The target was the bacterial divalent-cation tolerance protein CutA.

Target sequence: MKASGRNRVVLVMCGTLTEGRRIARRVVSDRLAACVNIVLSPAESFYTWKGKLERAREYLLVMKTAAKHLAELENEVQRLHSHEVPEFIALPITEGSKKYLSWLEESVTKTSKRRK

Starting binder sequence: NEDEERIKFLEARIDELDDKIDVIMKAVEKALAKYKKEHTEKSKARWKYLEGIGSGLYNQLDFAEEELERVKARLQ

The predicted pose of the binder on its target:
Amino acid sequence: MKASGRNRVVLVMCGTLTEGRRIARRVVSDRLAACVNIVLSPAESFYTWKGKLERAREYLLVMKTAAKHLAELENEVQRLHSHEVPEFIALPITEGSKKYLSWLEESVTKTSKRRK
Amino acid sequence: NEDEERIKFLEARIDELDDKIDVIMKAVEKALAKYKKEHTEKSKARWKYLEGIGSGLYNQLDFAEEELERVKARLQ
Repeated sequence: MKASGRNRVVLVMCGTLTEGRRIARRVVSDRLAACVNIVLSPAESFYTWKGKLERAREYLLVMKTAAKHLAELENEVQRLHSHEVPEFIALPITEGSKKYLSWLEESVTKTSKRRK
Repeated sequence: NEDEERIKFLEARIDELDDKIDVIMKAVEKALAKYKKEHTEKSKARWKYLEGIGSGLYNQLDFAEEELERVKARLQ
């Protein structure tokens, strides 16, 4: 295991699978995230809004990126997301396997690639 | 070999679908940005229409990738 203060896991919820796929494709292609996992089964979300209990079906995206890209990633997710205030929560990756963390960091190093 | 030719066809089809998805995603981004600025029913309808086209292309891509996986499994 390797200590890491430079990497983040980012959680984003999308209202449709198509939106989640669109966001994932763009942020990985632009190297703002090394990887985005999309949980293909919807989650049931419960929250209070304007004094009422709300229930929604949403799709979870789990993104991995470097802390230095977090502000730009948030801006892109905001632009690409259909909600005015999308859920965007970042958690530190405190430790990870050395090989995986090296791959993560390399994957968000700038290049001009779109897709294979 | 039939399976090898089918793999080649499916890989080319997947590449073609990826390109189409890339094009439609850029159109969706523009339409969504317009809707978020204007908040009209017309701009919402345009955004939703383009998102539907993208969803359809993803369905085709999913099907092709599943078929490719099945054909590759037969060769093992």

All structures and outcomes here were predicted by computation, and none was measured in an experiment.

Step 1 made the replacements D22→I and H39→R in the starting binder, the first baseline. D22 had only grazed target R25, and H39 target E84. With both made, recognition of the target was predicted to continue essentially unaltered, so the baseline stayed. I22 remained marginal, while R39 formed a salt bridge with target E84. An ion pair on a loop may have been too exposed to add much.

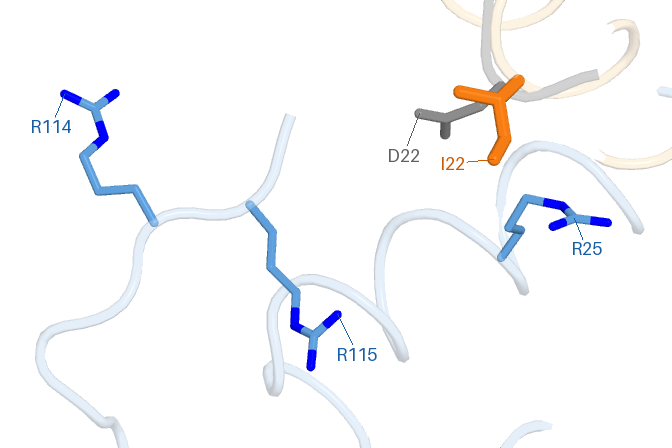
D22→I near target R25, R114 and R115, with the old side chain gray, the new one orange and target residues blue. Here and below, any dashes link polar atoms that lie close in one sampled model; only those that persist from model to model count as bonds in the text.

Step 2 combined E29→D and L32→E. Binder E29 had formed salt bridges with target R26 and R79 and rested on target L80, while binder L32 lay against target S82. Predicted affinity was severely compromised, and no reliable bound arrangement emerged. The shorter aspartate may have failed to reach both arginines, or a charge may have been costly where leucine had packed.

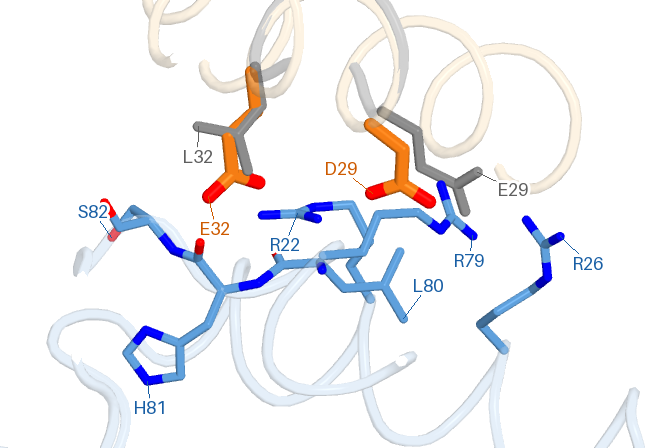
E29→D and L32→E superimposed on the baseline's pose, with target R26, R79, L80 and S82.

Step 3 tried L32→H and H39→A, changing the leucine beside target S82 and the histidine that skimmed target E84. The pair was computed to be strongly unfavorable for binding, and the binder could not be placed with confidence. Since position 39 had tolerated a change in step 1, the likelier cause was a polar residue replacing the leucine.

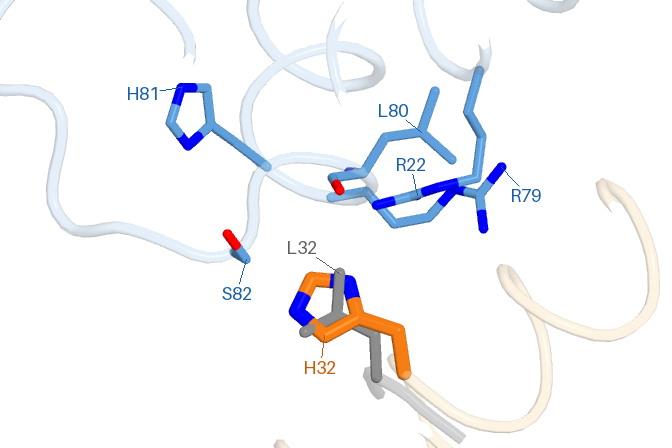
L32→H among target R79, L80, H81 and S82.

Step 4 introduced D22→W, at the fringe of target R25, and W47→S, removing a ring that had leaned on target S82. For this variant, modelled affinity held roughly steady, and the baseline was kept. Binder W22 packed against target R25 and S29, whereas S47 made no lasting contact. Either the new packing offset the loss, or neither mattered greatly.

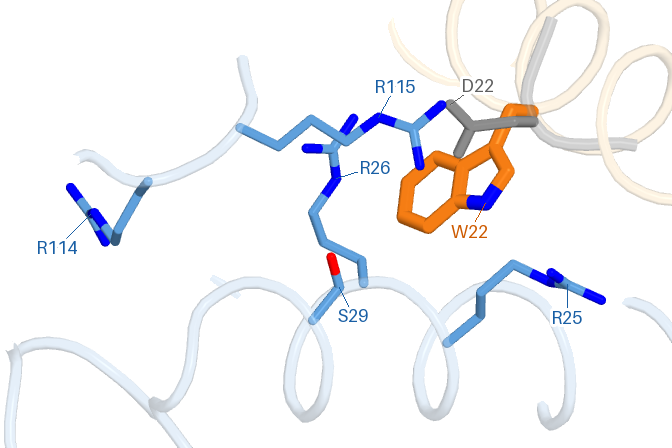
D22→W with target R25, R26 and S29.

Step 5 paired K26→L with E51→R. Binder K26 had no regular partner, but E51 had touched target T18 and formed a salt bridge with target R22, close to the like charge of target E19. With these replacements, recognition was expected to deteriorate sharply. There was no trustworthy pose to inspect, although repulsion between the new arginine and target R22 was a plausible cause.

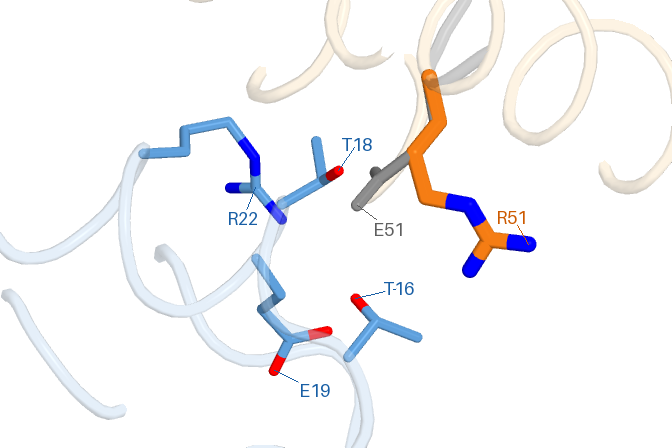
E51→R overlaid on the baseline's pose, beside target T16, T18, E19 and R22.

Step 6 lengthened two binder acids through D18→E and D19→E. D18 had held target R25 by a salt bridge and a backbone hydrogen bond, while D19 had no consistent contact. Predicted affinity was about unaltered, and neither replacement was kept. Binder E18 retained the salt bridge without the hydrogen bond, and position 19 stayed unengaged. Preserving the charge was apparently enough.

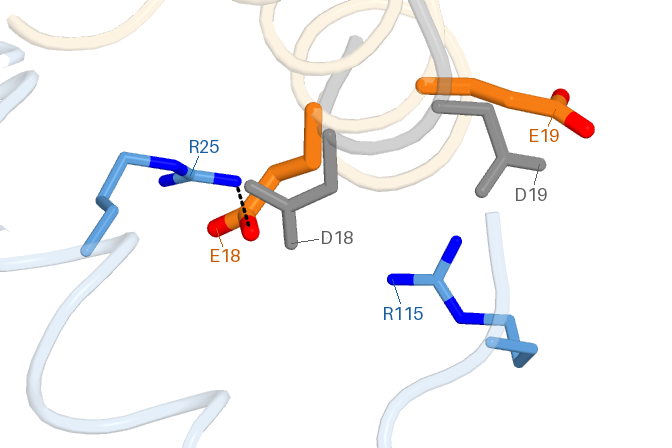
D18→E and D19→E with target R25 and R115.

Step 7 made M25→D and K26→Y. Binder M25 had lain against target R22 and R25, and K26 had not engaged the target. The pair was predicted to be favorable for binding and became the baseline. D25 still packed against target R22 and added a salt bridge with target R25, while Y26 only brushed target R26. Binder Y58 gained packing with target T18 and R25, although E51 lost its packing with that threonine. An acid between two arginines seemed the likeliest benefit, but neither replacement was tested alone.

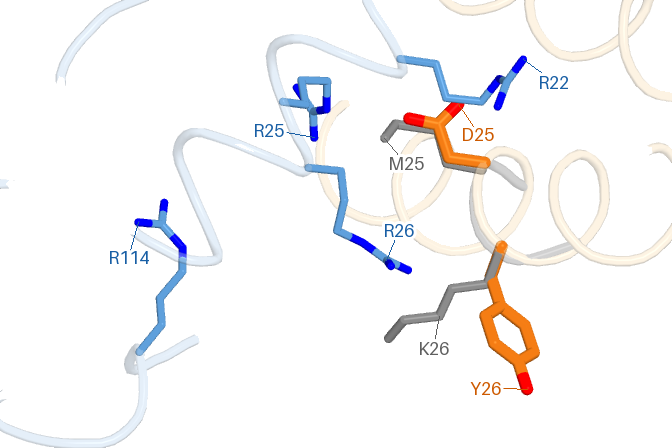
M25→D and K26→Y beside target R22, R25 and R26.

Step 8 exchanged residue types with D25→Y and Y58→D. D25 had engaged target R22 and R25, and Y58 had covered target T18, R21 and R25. The variant's computed affinity held about level, leaving the baseline in place. Y25 packed against target R21, R22 and R25, while D58 formed a salt bridge with target R21 and a hydrogen bond to target T18. The arginine cluster still met one ring and one acid, which may explain the even trade.

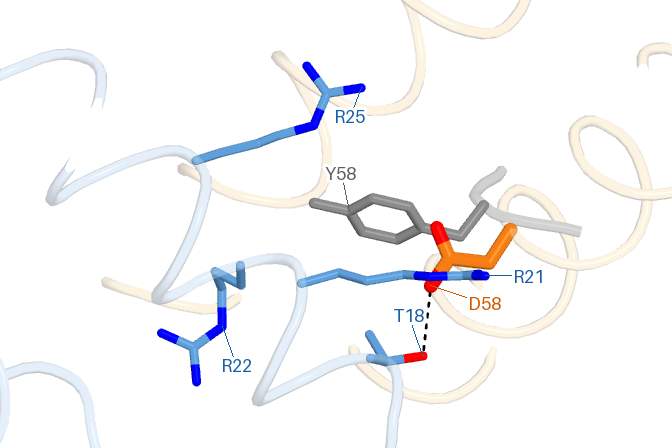
Y58→D with target T18, R21, R22 and R25.

Step 9 combined D25→Q and W47→S, removing the acid paired with target R25 and the ring on target S82. Once both were made, predicted recognition deteriorated greatly. Q25 packed against target R22 and hydrogen-bonded to its backbone, but the salt bridge was gone, S47 found no partner, and binder Y58 slipped off target R25. The lost charge was a reasonable suspect, although W47→S might also have been costly without the W22 that accompanied it in step 4.

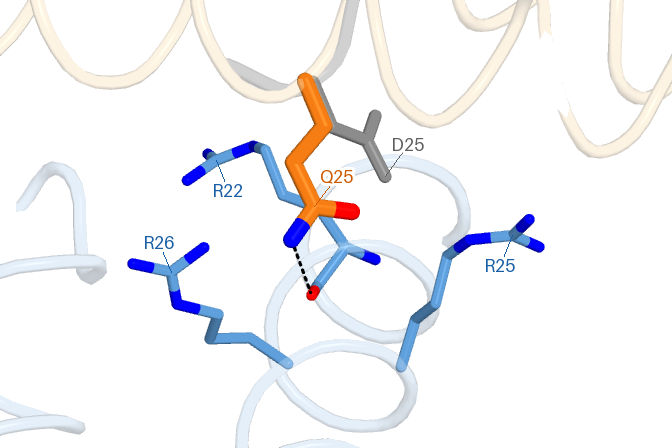
D25→Q next to target R22, R25 and R26.

Step 10 tried I21→W and E51→H. In this baseline, binder I21 rested on target R25, and E51 hydrogen-bonded to target T16 near target E19. Modelled affinity was badly compromised, with no dependable placement of the binder. The tryptophan may have been too bulky, or the region around target R22 may have needed the acid.

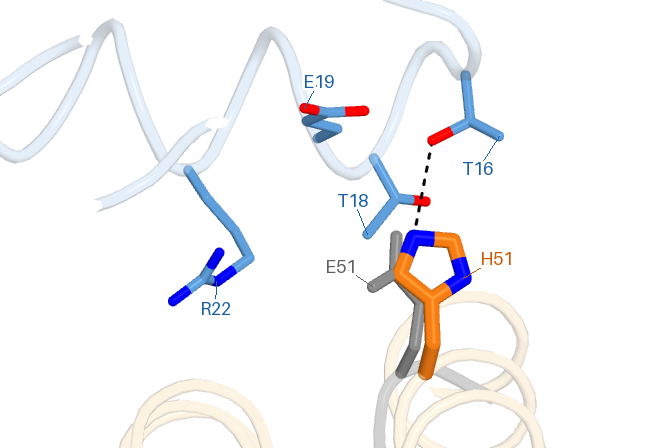
E51→H with target T16, T18, E19 and R22.

Step 11 made E29→R and E51→L, replacing the glutamate that bridged target R26 and R79 and the one bonded to target T16. The combination was predicted to be highly unfavorable for binding, and the complex was too uncertain to read contacts from. Removing two acids and adding an arginine probably made the binder a poor electrostatic match for this positive surface.

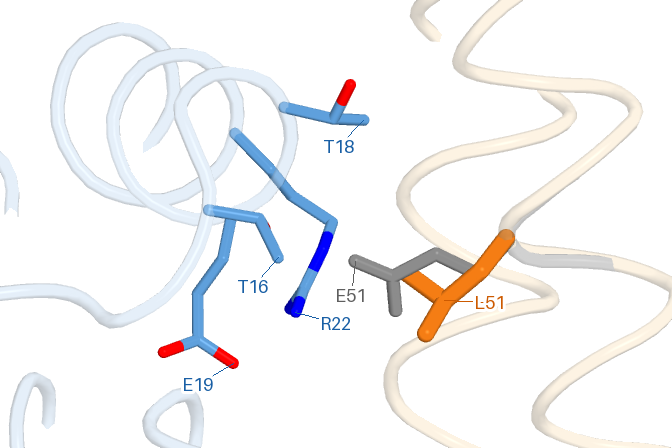
E51→L placed on the baseline's pose, near target T16, T18, E19 and R22.

Step 12 introduced G54→A and D62→Y in the binder's second helix. G54 had made slight contact with target T18, and D62 a salt bridge with target R21. For this variant, predicted affinity improved, and both replacements joined the baseline. Y62 packed against target L40, while A54 lightly touched target T18 and R22. Binder D25 switched its salt bridge from target R25 to R22, and E51 regained its packing with target T18 and its salt bridge with target R22. The gain could have come from the new hydrophobic contact, from alanine steadying the helix, or from both.

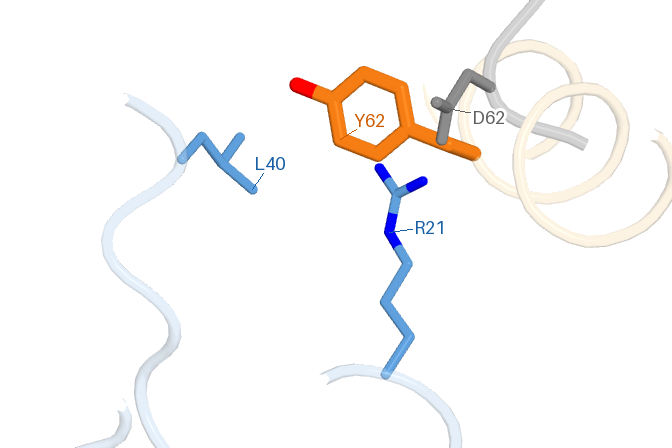
D62→Y with target R21 and L40.

Step 13 paired D25→L with H39→N. D25 had been packed against and ion-paired with target R22, while H39 scarcely reached target E84. With these changes, recognition was expected to deteriorate steeply, and no convincing pose was found. Because position 39 was peripheral, the likelier problem was losing the acid at 25 without adding another, as step 8 had done.

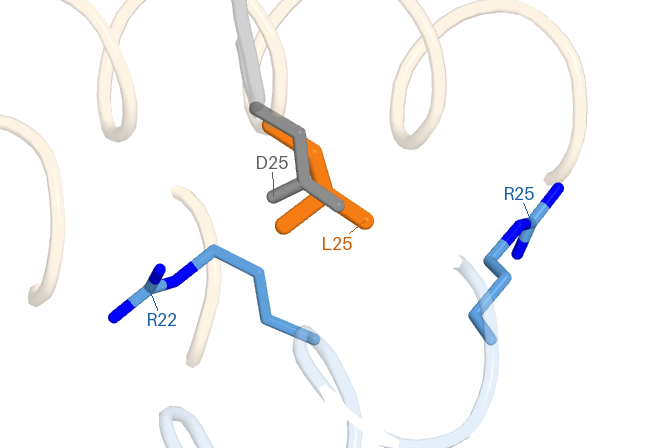
D25→L beside target R22 and R25.

Step 14 made D18→S and D25→E, altering the binder's salt bridges to target R25 and R22, respectively. Computed affinity was heavily compromised. S18 hardly met target R25, and E25 took that arginine as its salt-bridge partner while still packing against target R22. Binder N59 lost a hydrogen bond to target R21, and Y62 left target L40. Removing one acid and lengthening another may have shifted how the binder sat.

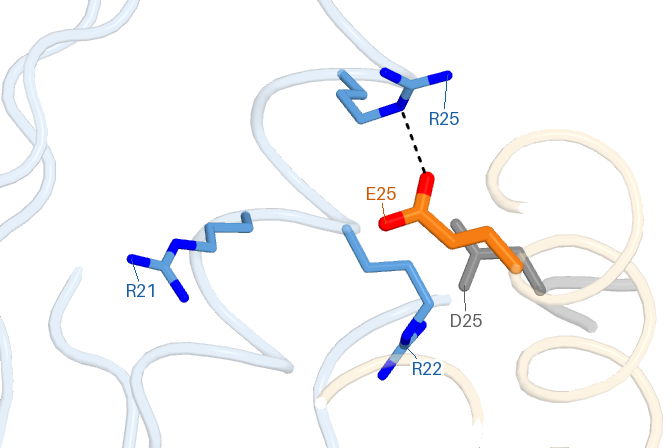
D25→E with target R21, R22 and R25.

Step 15 combined E51→N and A54→Q. Both old residues faced target T18 and R22, E51 through packing and a salt bridge, A54 only glancingly. The pair was modelled as very unfavorable for binding and gave no credible bound structure. Glutamine may have crowded a tight space, but this variant also shared the loss of E51 with steps 5, 10 and 11, which pointed to a need for that glutamate.

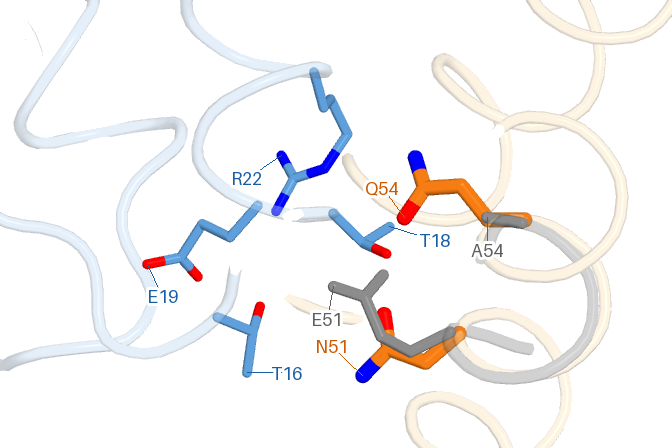
E51→N and A54→Q near target T16, T18, E19 and R22.

Step 16 tried D25→E and Y62→D, changing the aspartate paired with target R22 and the ring on target L40. For this variant, predicted affinity declined. E25 again moved its salt bridge to target R25, this time also bonding to the backbone of target R22. D62 recovered its salt bridge with target R21, but binder S55 and N59 lost their hydrogen bonds to target T18 and R21. The restored ion pair apparently did not repay these losses and the missing ring.

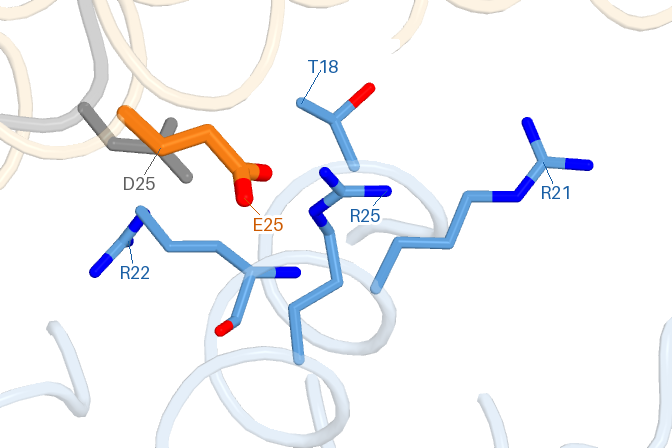
D25→E among target T18, R21, R22 and R25.

Step 17 introduced I21→K and S55→R. Binder I21 had leaned on target R25, and S55 had nestled against target T18 with a hydrogen bond. With both in place, recognition was predicted to deteriorate drastically, and the binder's position became uncertain. Added positive charge probably opposed the target's arginines, and the long side chain at 55 may not have fitted.

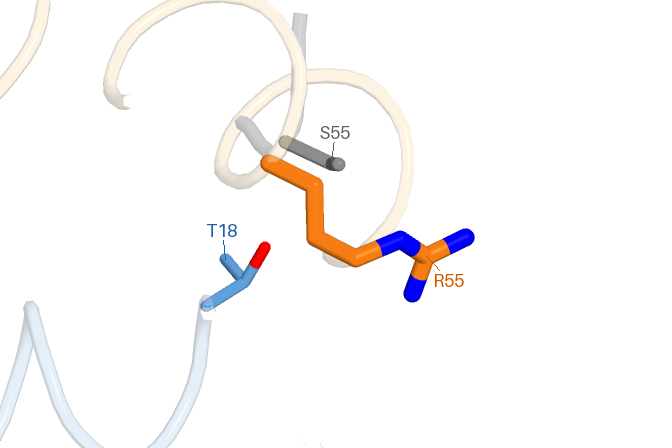
S55→R superimposed on the baseline's pose, beside target T18.

Step 18 made V28→D and Y58→W. V28 had packed against target R22, and Y58 against target T18, R21, R22 and R25. The pair was computed to be unfavorable for binding. D28 gained a salt bridge with target R22, but binder D25 switched from that arginine to target R25. W58 touched only target R21 and R25, and binder S55 lost its hydrogen bond to target T18. The new acid may have competed with D25, while the larger ring seemed to fit less well.

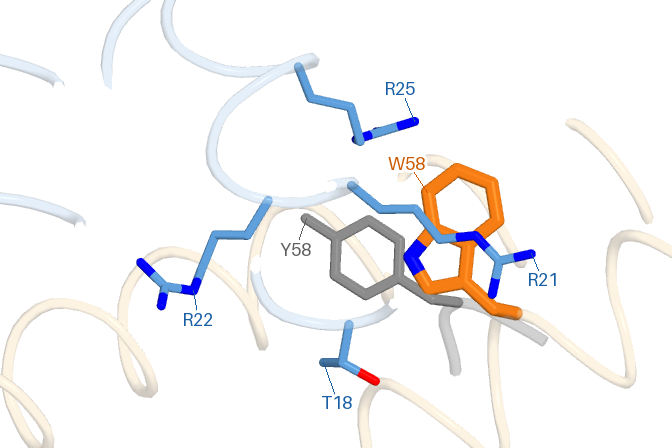
Y58→W with target T18, R21, R22 and R25.

The best design was the baseline from step 12, which carried M25→D, K26→Y, G54→A and D62→Y. It was predicted to bind far better than the start, with a confidently modelled interface.

Final binder sequence: NEDEERIKFLEARIDELDDKIDVIDYAVEKALAKYKKEHTEKSKARWKYLEGIASGLYNQLYFAEEELERVKARLQ

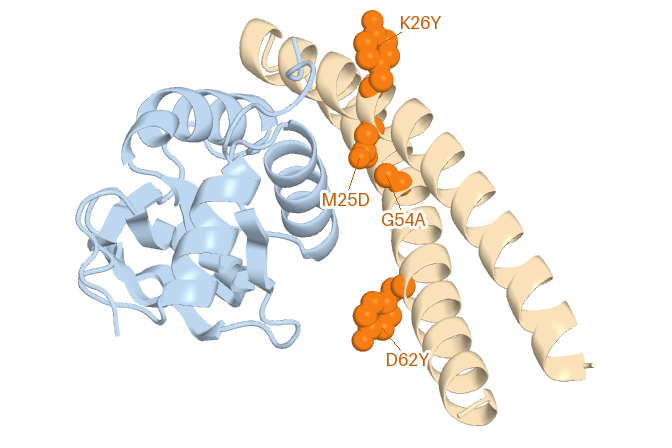
The whole final complex, with the target pale blue, the binder pale orange and the side chains that differ from the start as orange spheres.

Overall, the predictions favored a binder that met CutA's arginines with well-placed acids and uncharged packing groups. On the first helix, binder D18 and D22 paired with target R25, D25 with target R22, and E29 with target R26 and R79. Position 18 accepted either acid, whereas position 25 appeared to prefer aspartate, tolerating tyrosine when an acid moved to 58. Hydrophobic I21, V28 and L32 supplied packing, and K36 bonded to the backbone of target Q78 and H81. On the second helix, the favored pattern was W47 against target S82, glutamate at 51 near target R22, small residues at 54 and 55 beside target T18, N59 bonded to target R21, and tyrosines at 58 and 62 against the arginine cluster and target L40.

The predictions disfavored variants that replaced binder E29 or E51, put a polar residue at 32, enlarged positions 21 or 55, or removed the acid at 18 or 25 without compensation. Because replacements came in pairs, these preferences remained inferences. Extra salt bridges, as at binder positions 28 and 39, did not guarantee a better prediction, and charge seemed to help most where the surrounding packing and hydrogen bonds survived.